# Mutating a nanobody against a Chloroflexota thioredoxin

The target is thioredoxin from unclassified Chloroflexota.

Target sequence: MRGPIQVTERTFEREVLQPAVPVLVDFWASWCPSCRALAPALDEVSREEADRLKVVKIDVDRDPVLADRYGVDGLPTLILFQHGREVGRVVGALPKHALLAHFGKHLIPVSAA

Starting nanobody, numbered sequentially along the chain: QVQLQESGGGLVQAGGSLRLSCTVSGRTSSIKALGWFRQAAGKGREFVAAMLWGEGSTYHTDSVKGRFTISKDSAKNTMYLQMNSLKPEDTAVYYCAHIPSVRNPAPPSYYVNWGQGTQVTVSS

Structure prediction before any mutation:
Amino acid sequence: MRGPIQVTERTFEREVLQPAVPVLVDFWASWCPSCRALAPALDEVSREEADRLKVVKIDVDRDPVLADRYGVDGLPTLILFQHGREVGRVVGALPKHALLAHFGKHLIPVSAA
Amino acid sequence: QVQLQESGGGLVQAGGSLRLSCTVSGRTSSIKALGWFRQAAGKGREFVAAMLWGEGSTYHTDSVKGRFTISKDSAKNTMYLQMNSLKPEDTAVYYCAHIPSVRNPAPPSYYVNWGQGTQVTVSS
Repeated sequence: MRGPIQVTERTFEREVLQPAVPVLVDFWASWCPSCRALAPALDEVSREEADRLKVVKIDVDRDPVLADRYGVDGLPTLILFQHGREVGRVVGALPKHALLAHFGKHLIPVSAA
Repeated sequence: QVQLQESGGGLVQAGGSLRLSCTVSGRTSSIKALGWFRQAAGKGREFVAAMLWGEGSTYHTDSVKGRFTISKDSAKNTMYLQMNSLKPEDTAVYYCAHIPSVRNPAPPSYYVNWGQGTQVTVSS
């Protein structure tokens, strides 16, 4: 059972690009109120969808190079990666149901039906 | 490179209003955030307000919240600072500045380009 993990430039390839399951990346900052508002929903999604989705966080103050590389222009920015490629993004805080509605079409069922 | 030019400063009575402009030229497609700083005589540059250029989120230091409003006109590559209810302690040289990445807007050391400044003087 996993909460969101902190990812840096050093760990990005291993934690975001290489996994077989989709990886949802939250670009955030501690000075960003909407990022703080998003955090509980993201924690719930991370726990509840752990078999189908990996959730990670990138602090833009610690890793501005990653934020620049992926064109992060606002906070929070959520980017979904699948097989090492960006497949979707949203800017702004969303409630849990909207996160699942927006990104859920990309999730791989755990039971591999 | 990004170049910045402030305008709109001047002398105003306490309680009055001014609008500062910051016009940005050069490599404007690289703009991630712009900020306003001020420097009173004998003090360092202090953060006033900033805007994330793309999505438009704004941030203000506590002493100006409710009195100053930051906005933009993207077609003119211009950021504005509307200053209302001005107080003598708002007297300073105001600078606009540019960060090429999304990060904490308060530290002046994160900004890579600065304008020349415009003087705002608030008399009692």

All structures and outcomes here are computed predictions, and none has been checked by experiment.

## P107I

Is P107I predicted to strengthen or weaken the complex with the target?

It is predicted to strengthen it, so this design replaces the starting nanobody as the reference, the best design so far and the basis for the next mutation. Binder position 107 lies in CDR3, and neither proline nor isoleucine makes a consistent contact with the target. The contacts therefore do not explain the gain, though removing proline's rigid ring may help the loop settle.

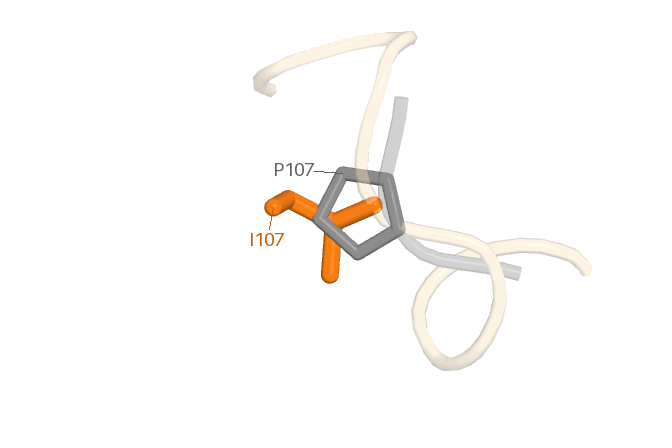
P107I, with the old side chain in gray and the new one in orange; target residues, blue in these close-ups, are too distant to appear here. Dashes in these pictures mark polar contacts in a single prediction; the text follows the consensus of the predictions, so the two can differ.

## V102I

Does V102I reduce the binder's predicted affinity for the target?

No, it seems steady, and the reference keeps valine. This CDR3 residue rests against the target's loop residues W31, D73 and L75, and isoleucine meets the same partners. Both side chains are hydrophobic and branch next to the backbone, so the extra carbon apparently fits without adding anything useful.

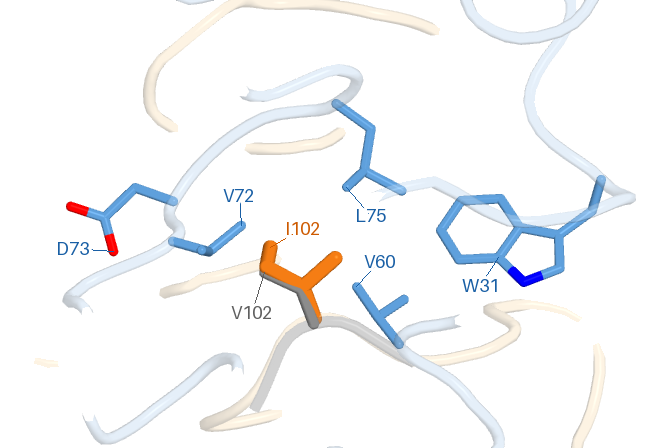
V102I with target residues W31, V60, V72, D73 and L75.

## N104V

Is the N104V variant predicted to strengthen or weaken binding?

It is predicted to weaken it greatly and is not kept. In the reference, N104 of CDR3 lies against the target's W31 and forms a backbone hydrogen bond with the target's D61. With valine, the binder cannot be placed on the target with confidence. Asparagine tolerates backbone shapes that branched valine resists, so the mutation may distort the stretch of loop that makes these contacts.

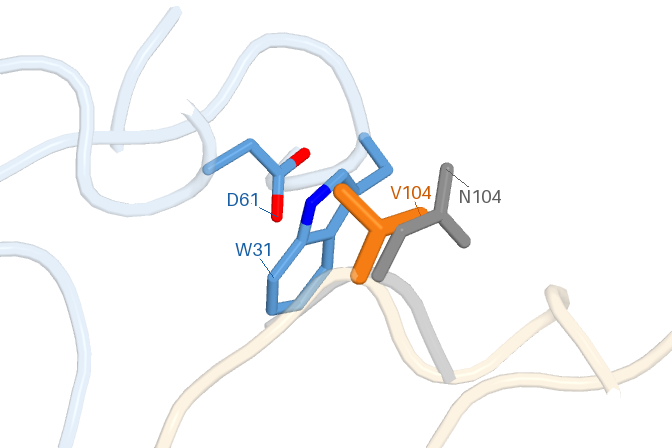
N104V laid onto the earlier design's pose, with target residues W31 and D61.

## S101L

In terms of predicted binding, is S101L an improvement or a regression over the reference?

It is a large improvement and becomes the new reference. The small serine in CDR3 only grazes P64 and D68 on a target helix, whereas leucine sits firmly against both. Its longer, nonpolar side chain probably covers surface that serine leaves open, including the proline ring. Elsewhere, the binder's K32 in CDR1, already paired with the target's D73, gains a salt bridge to D68, which may contribute too.

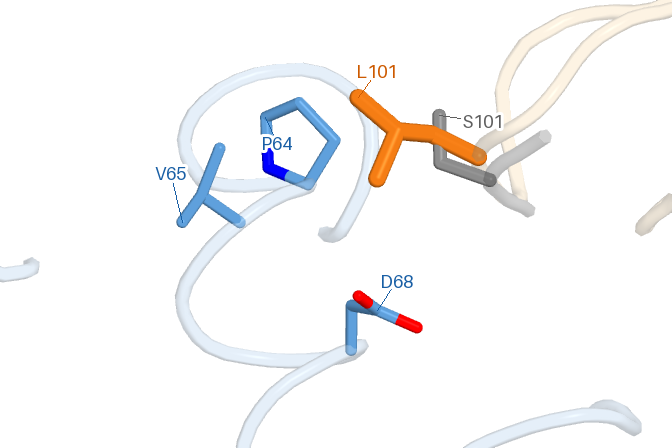
S101L with target residues P64, V65 and D68.

## L101D

What does L101D do to predicted affinity for the target?

It reduces it sharply, so leucine stays. The reference has L101 against the target's P64 and D68, but the aspartate design yields no reliable binding arrangement. A likely reason is that aspartate gives up the nonpolar contact with the proline while bringing a negative charge close to the already negative D68.

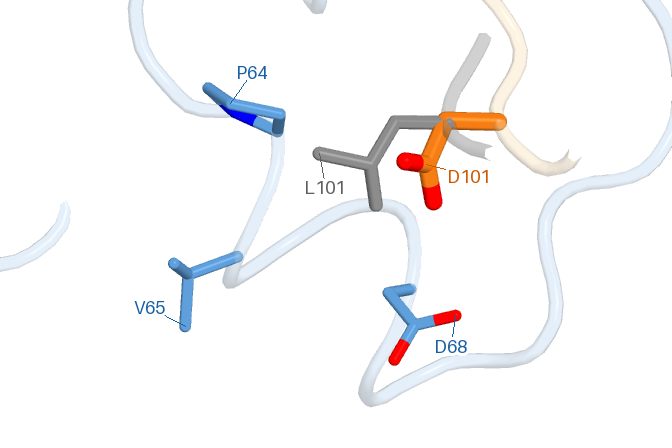
L101D with target residues P64, V65 and D68.

## R103L

Is predicted binding diminished in the R103L variant?

No, it is enhanced, and the mutation is carried forward. The arginine in CDR3 contacts the target's P64, and leucine keeps that contact while adding one with the target's loop residue D61. A positive charge might look useful near an aspartate, but arginine forms no salt bridge here. A compact hydrophobic side chain seems to fit this surface better.

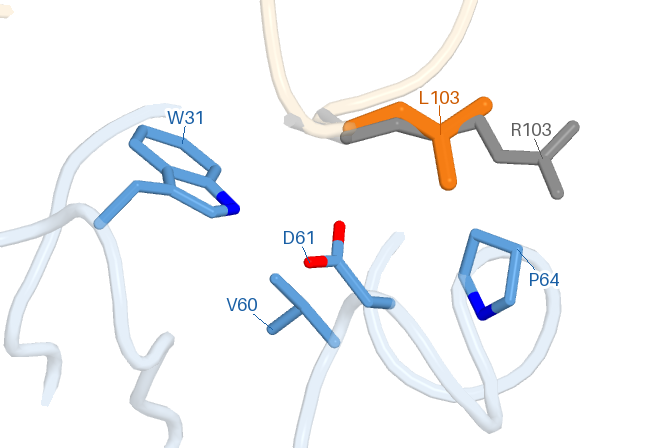
R103L with target residues W31, V60, D61 and P64.

## E55N

Does E55N strengthen or weaken the modelled complex?

It weakens it, and the reference retains glutamate. E55 in CDR2 lies against the target's G74, where the lack of a side chain leaves the loop backbone accessible. Asparagine only brushes G74, L75 and the strand residue V91. Being shorter, it may trade one close contact for several loose ones, although the loss of charge could also matter.

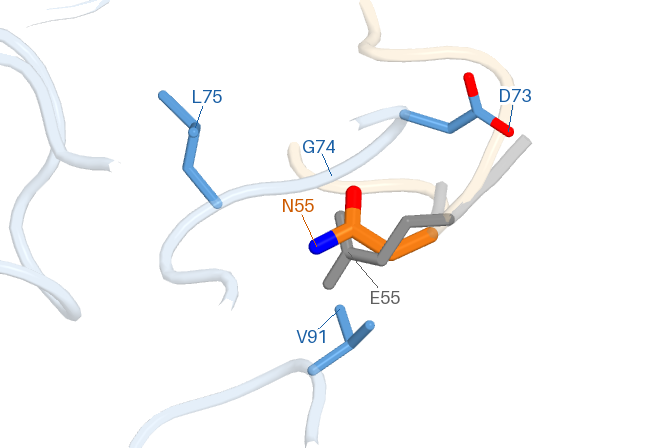
E55N with target residues D73, G74, L75 and V91.

## K32S

Does K32S reduce the binder's expected affinity?

Yes, it seems to fall steeply, and the mutation is dropped. K32 in CDR1 forms salt bridges with the target's helical D68 and loop residue D73. With serine, no dependable model of the complex emerges. Serine has neither lysine's reach nor its positive charge, which suggests that pairing with these aspartates helps anchor the binder.

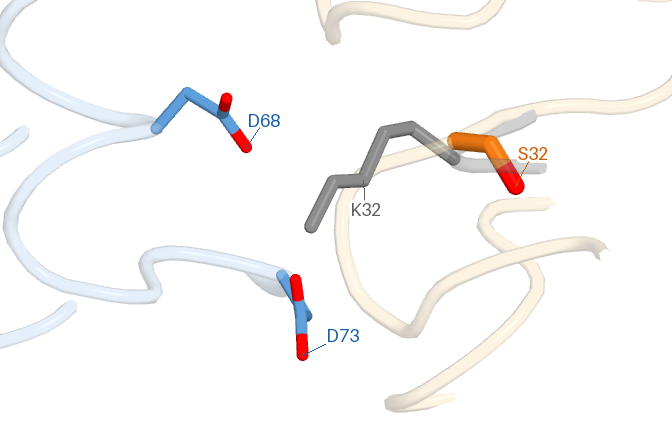
K32S laid onto the earlier design's pose, with target residues D68 and D73.

## Y59S

Is the Y59S variant predicted to bind more strongly or more weakly?

It is predicted to bind much more weakly, so tyrosine remains. Y59 in CDR2 leans on the target's W31, while serine makes no lasting contact with the target. Tryptophan offers a broad, flat surface that suits another aromatic ring, and serine is presumably too small to cover it.

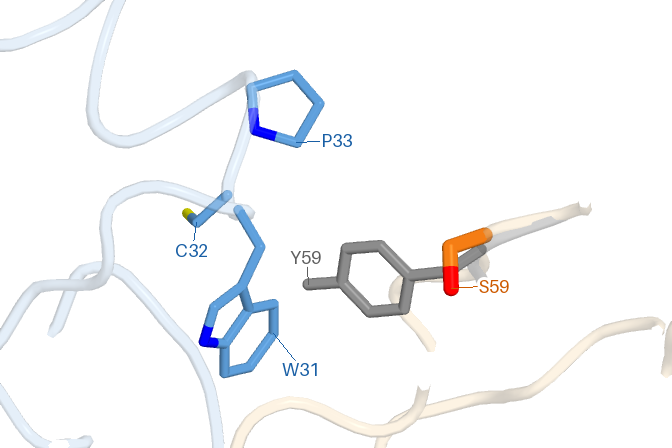
Y59S with target residues W31, C32 and P33.

## L101F

For predicted binding, is L101F an improvement or a regression?

It is a regression, and the reference is unchanged. In this comparison, both leucine and phenylalanine contact P64, V65 and D68 on the target helix, so the contacts alone do not account for the loss. The flat, rigid ring may follow the helix surface less comfortably than leucine does.

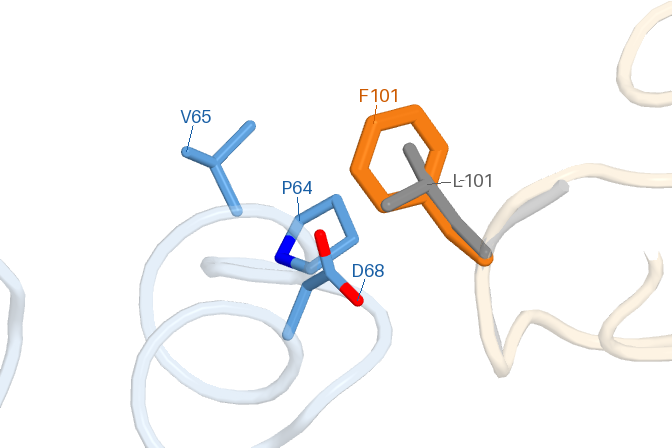
L101F with target residues P64, V65 and D68.

## S57T

What does S57T do to computed affinity?

It lowers it, and serine is retained. S57 in CDR2 makes only glancing contact with the target's L75, and threonine loses even that. So faint a contact is a thin explanation for the decline. Threonine's added methyl group might instead shift the local shape of the binder's loop.

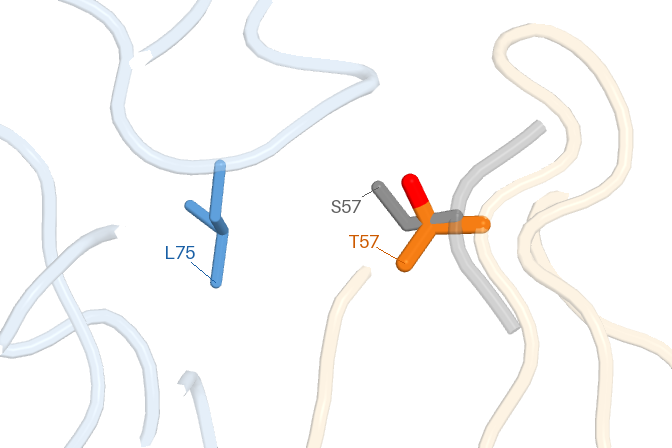
S57T with target residue L75.

## L52R

Is binding expected to be diminished in the L52R variant?

Yes, severely, and the mutation is not adopted. L52 in CDR2 nestles against the target's G74, whereas the arginine design has no trustworthy placement on the target. The target's acidic D73 is nearby, but that evidently does not compensate. Arginine is probably too long for this close approach, and its charge would be costly to bury.

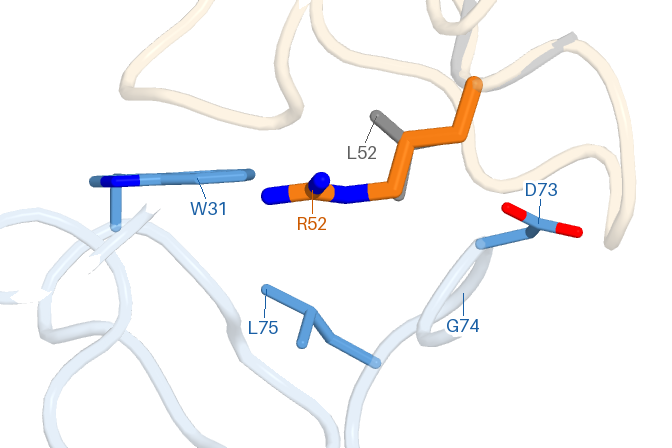
L52R laid onto the earlier design's pose, with target residues W31, D73, G74 and L75.

## Y59W

Is Y59W expected to strengthen or weaken the complex?

It is expected to weaken it, though less drastically than Y59S, so the reference keeps tyrosine. Tryptophan preserves the CDR2 contact with the target's W31 and even adds a hydrogen bond to that residue's backbone. These contacts do not explain the loss. The larger ring system may fit awkwardly enough to outweigh the new bond.

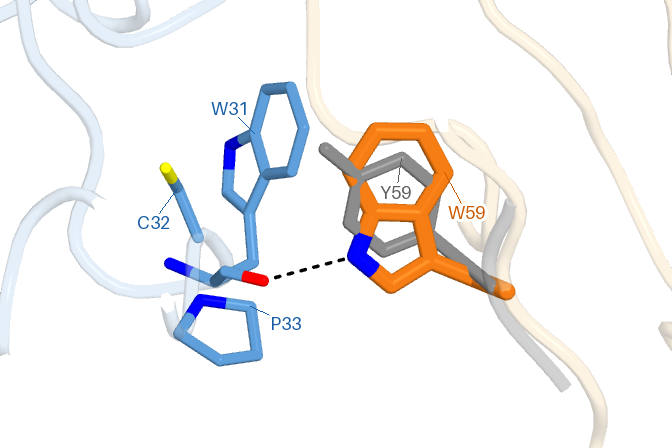
Y59W with target residues W31, C32 and P33.

## A33V

Does A33V reduce the binder's modelled affinity?

No, it seems to increase, and this design becomes the reference. Neither alanine nor valine at this CDR1 position is in regular contact with the target, so the gain has no direct explanation at the interface. Valine might fill space within the binder and steady the neighboring K32 and its salt bridges.

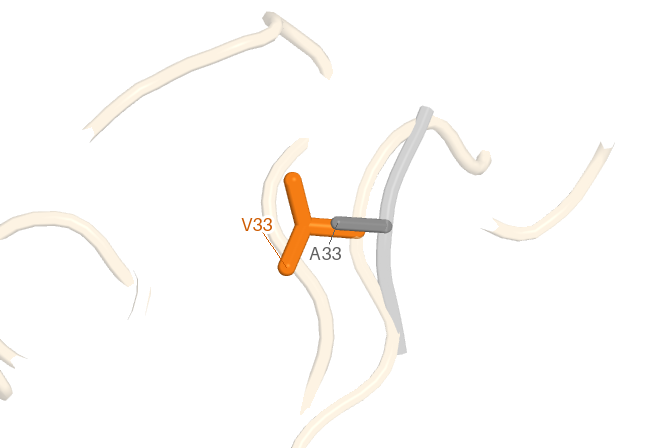
A33V, with no target residue near enough to be drawn.

## N104V with L101, L103 and V33 in place

Is N104V predicted to strengthen or weaken binding in this background?

It is predicted to weaken it greatly, as before, and asparagine stays. The reference's N104 still touches the target's W31 and makes the backbone hydrogen bond with D61, and valine again leaves the binder's position uncertain. The gains made elsewhere apparently cannot make up for disturbing this part of CDR3.

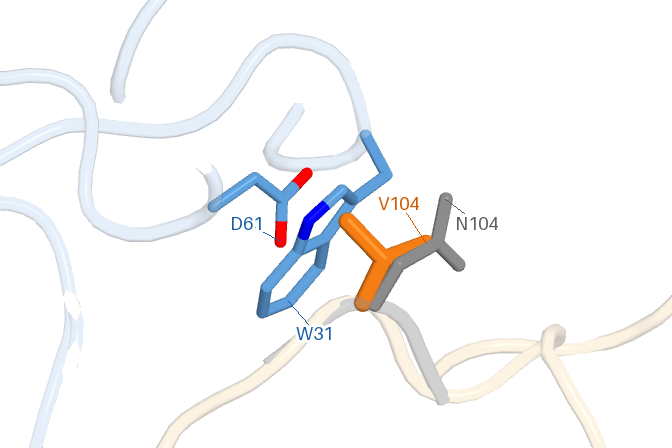
N104V laid onto the earlier design's pose, with target residues W31 and D61.

## L101W

Is L101W an improvement or a regression in predicted binding?

It is a regression and is set aside. Here leucine contacts the target's P64 and D68, and tryptophan reaches V65 as well. Touching more of the helix does not ensure a better fit. As with phenylalanine, a bulky aromatic side chain seems less suited to this spot than leucine.

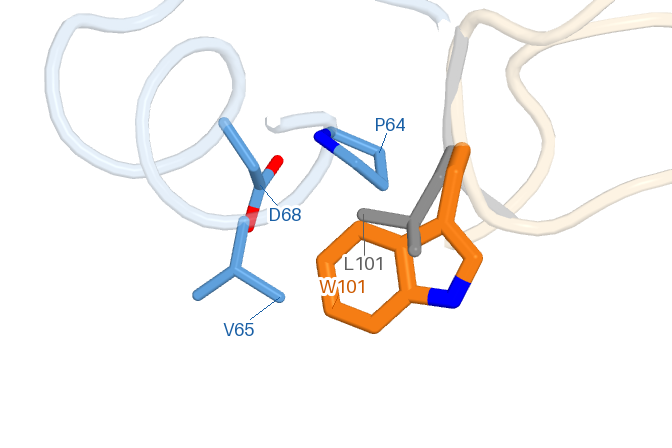
L101W with target residues P64, V65 and D68.

## L101I

What does L101I do to predicted affinity?

It reduces it substantially, so leucine is kept. Isoleucine has the same size and meets the same target residues, P64 and D68. However, the binder's K32 loses its salt bridge to D68, gaining only a packing contact with D73. Branching next to the backbone may shift CDR3 enough to disrupt that pairing. This would fit the earlier appearance of the bridge when leucine replaced serine.

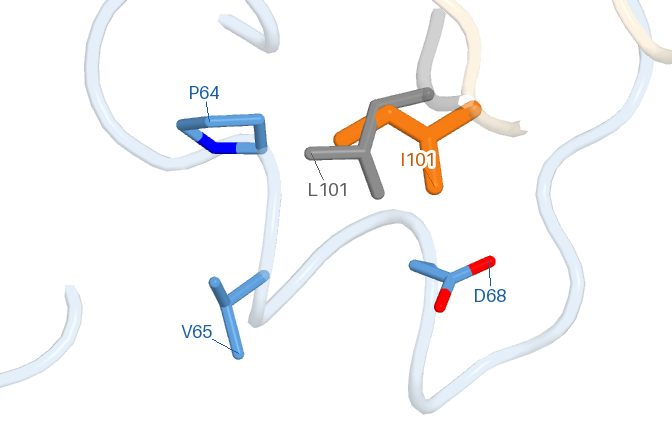
L101I with target residues P64, V65 and D68.

## The resulting design

The best design combines P107I, S101L, R103L and A33V. It is predicted to bind far better than the starting nanobody, and its interface is modelled with confidence.

Its sequence is: QVQLQESGGGLVQAGGSLRLSCTVSGRTSSIKVLGWFRQAAGKGREFVAAMLWGEGSTYHTDSVKGRFTISKDSAKNTMYLQMNSLKPEDTAVYYCAHIPLVLNPAIPSYYVNWGQGTQVTVSS

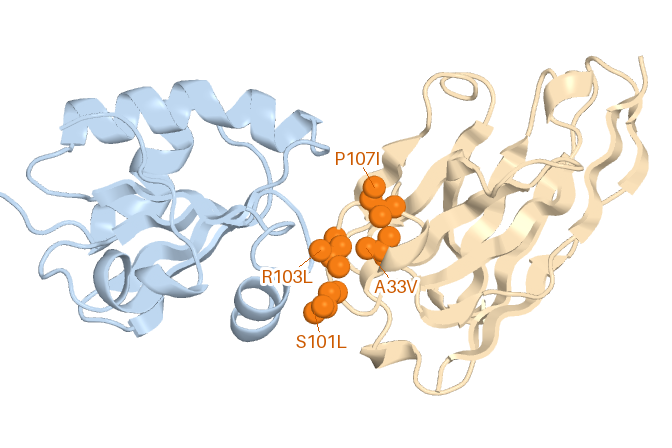
The whole complex, with the target in pale blue, the binder in pale orange and the side chains that differ from the start as orange spheres.

## What does this target want from a binder?

The predictions favor close coverage of the target's W31, by the binder's Y59 from CDR2 and V102, N104 and P105 from CDR3. Tyrosine does better at 59 than either serine or tryptophan. Position 102 accepts valine or isoleucine, while 104 favors asparagine, with its backbone hydrogen bond to the target's D61, over valine.

Around the target's P64, they favor leucine at binder positions 101 and 103. Shape appears to matter as much as hydrophobicity at 101: aromatic rings fare worse, and serine, aspartate and isoleucine far worse. The target's D68 and D73 are best served by a long, positive side chain, supplied by the binder's K32.

At the target's G74, the models prefer the binder's L52 to arginine and E55 to asparagine, with serine rather than threonine at nearby position 57. The binder's V33 and I107 help without direct contact, for reasons that remain uncertain. Overall, the predictions argue against shrinking the side chains at 32 and 59, putting aspartate at 101 or arginine at 52, and adding bulk merely to gain contacts.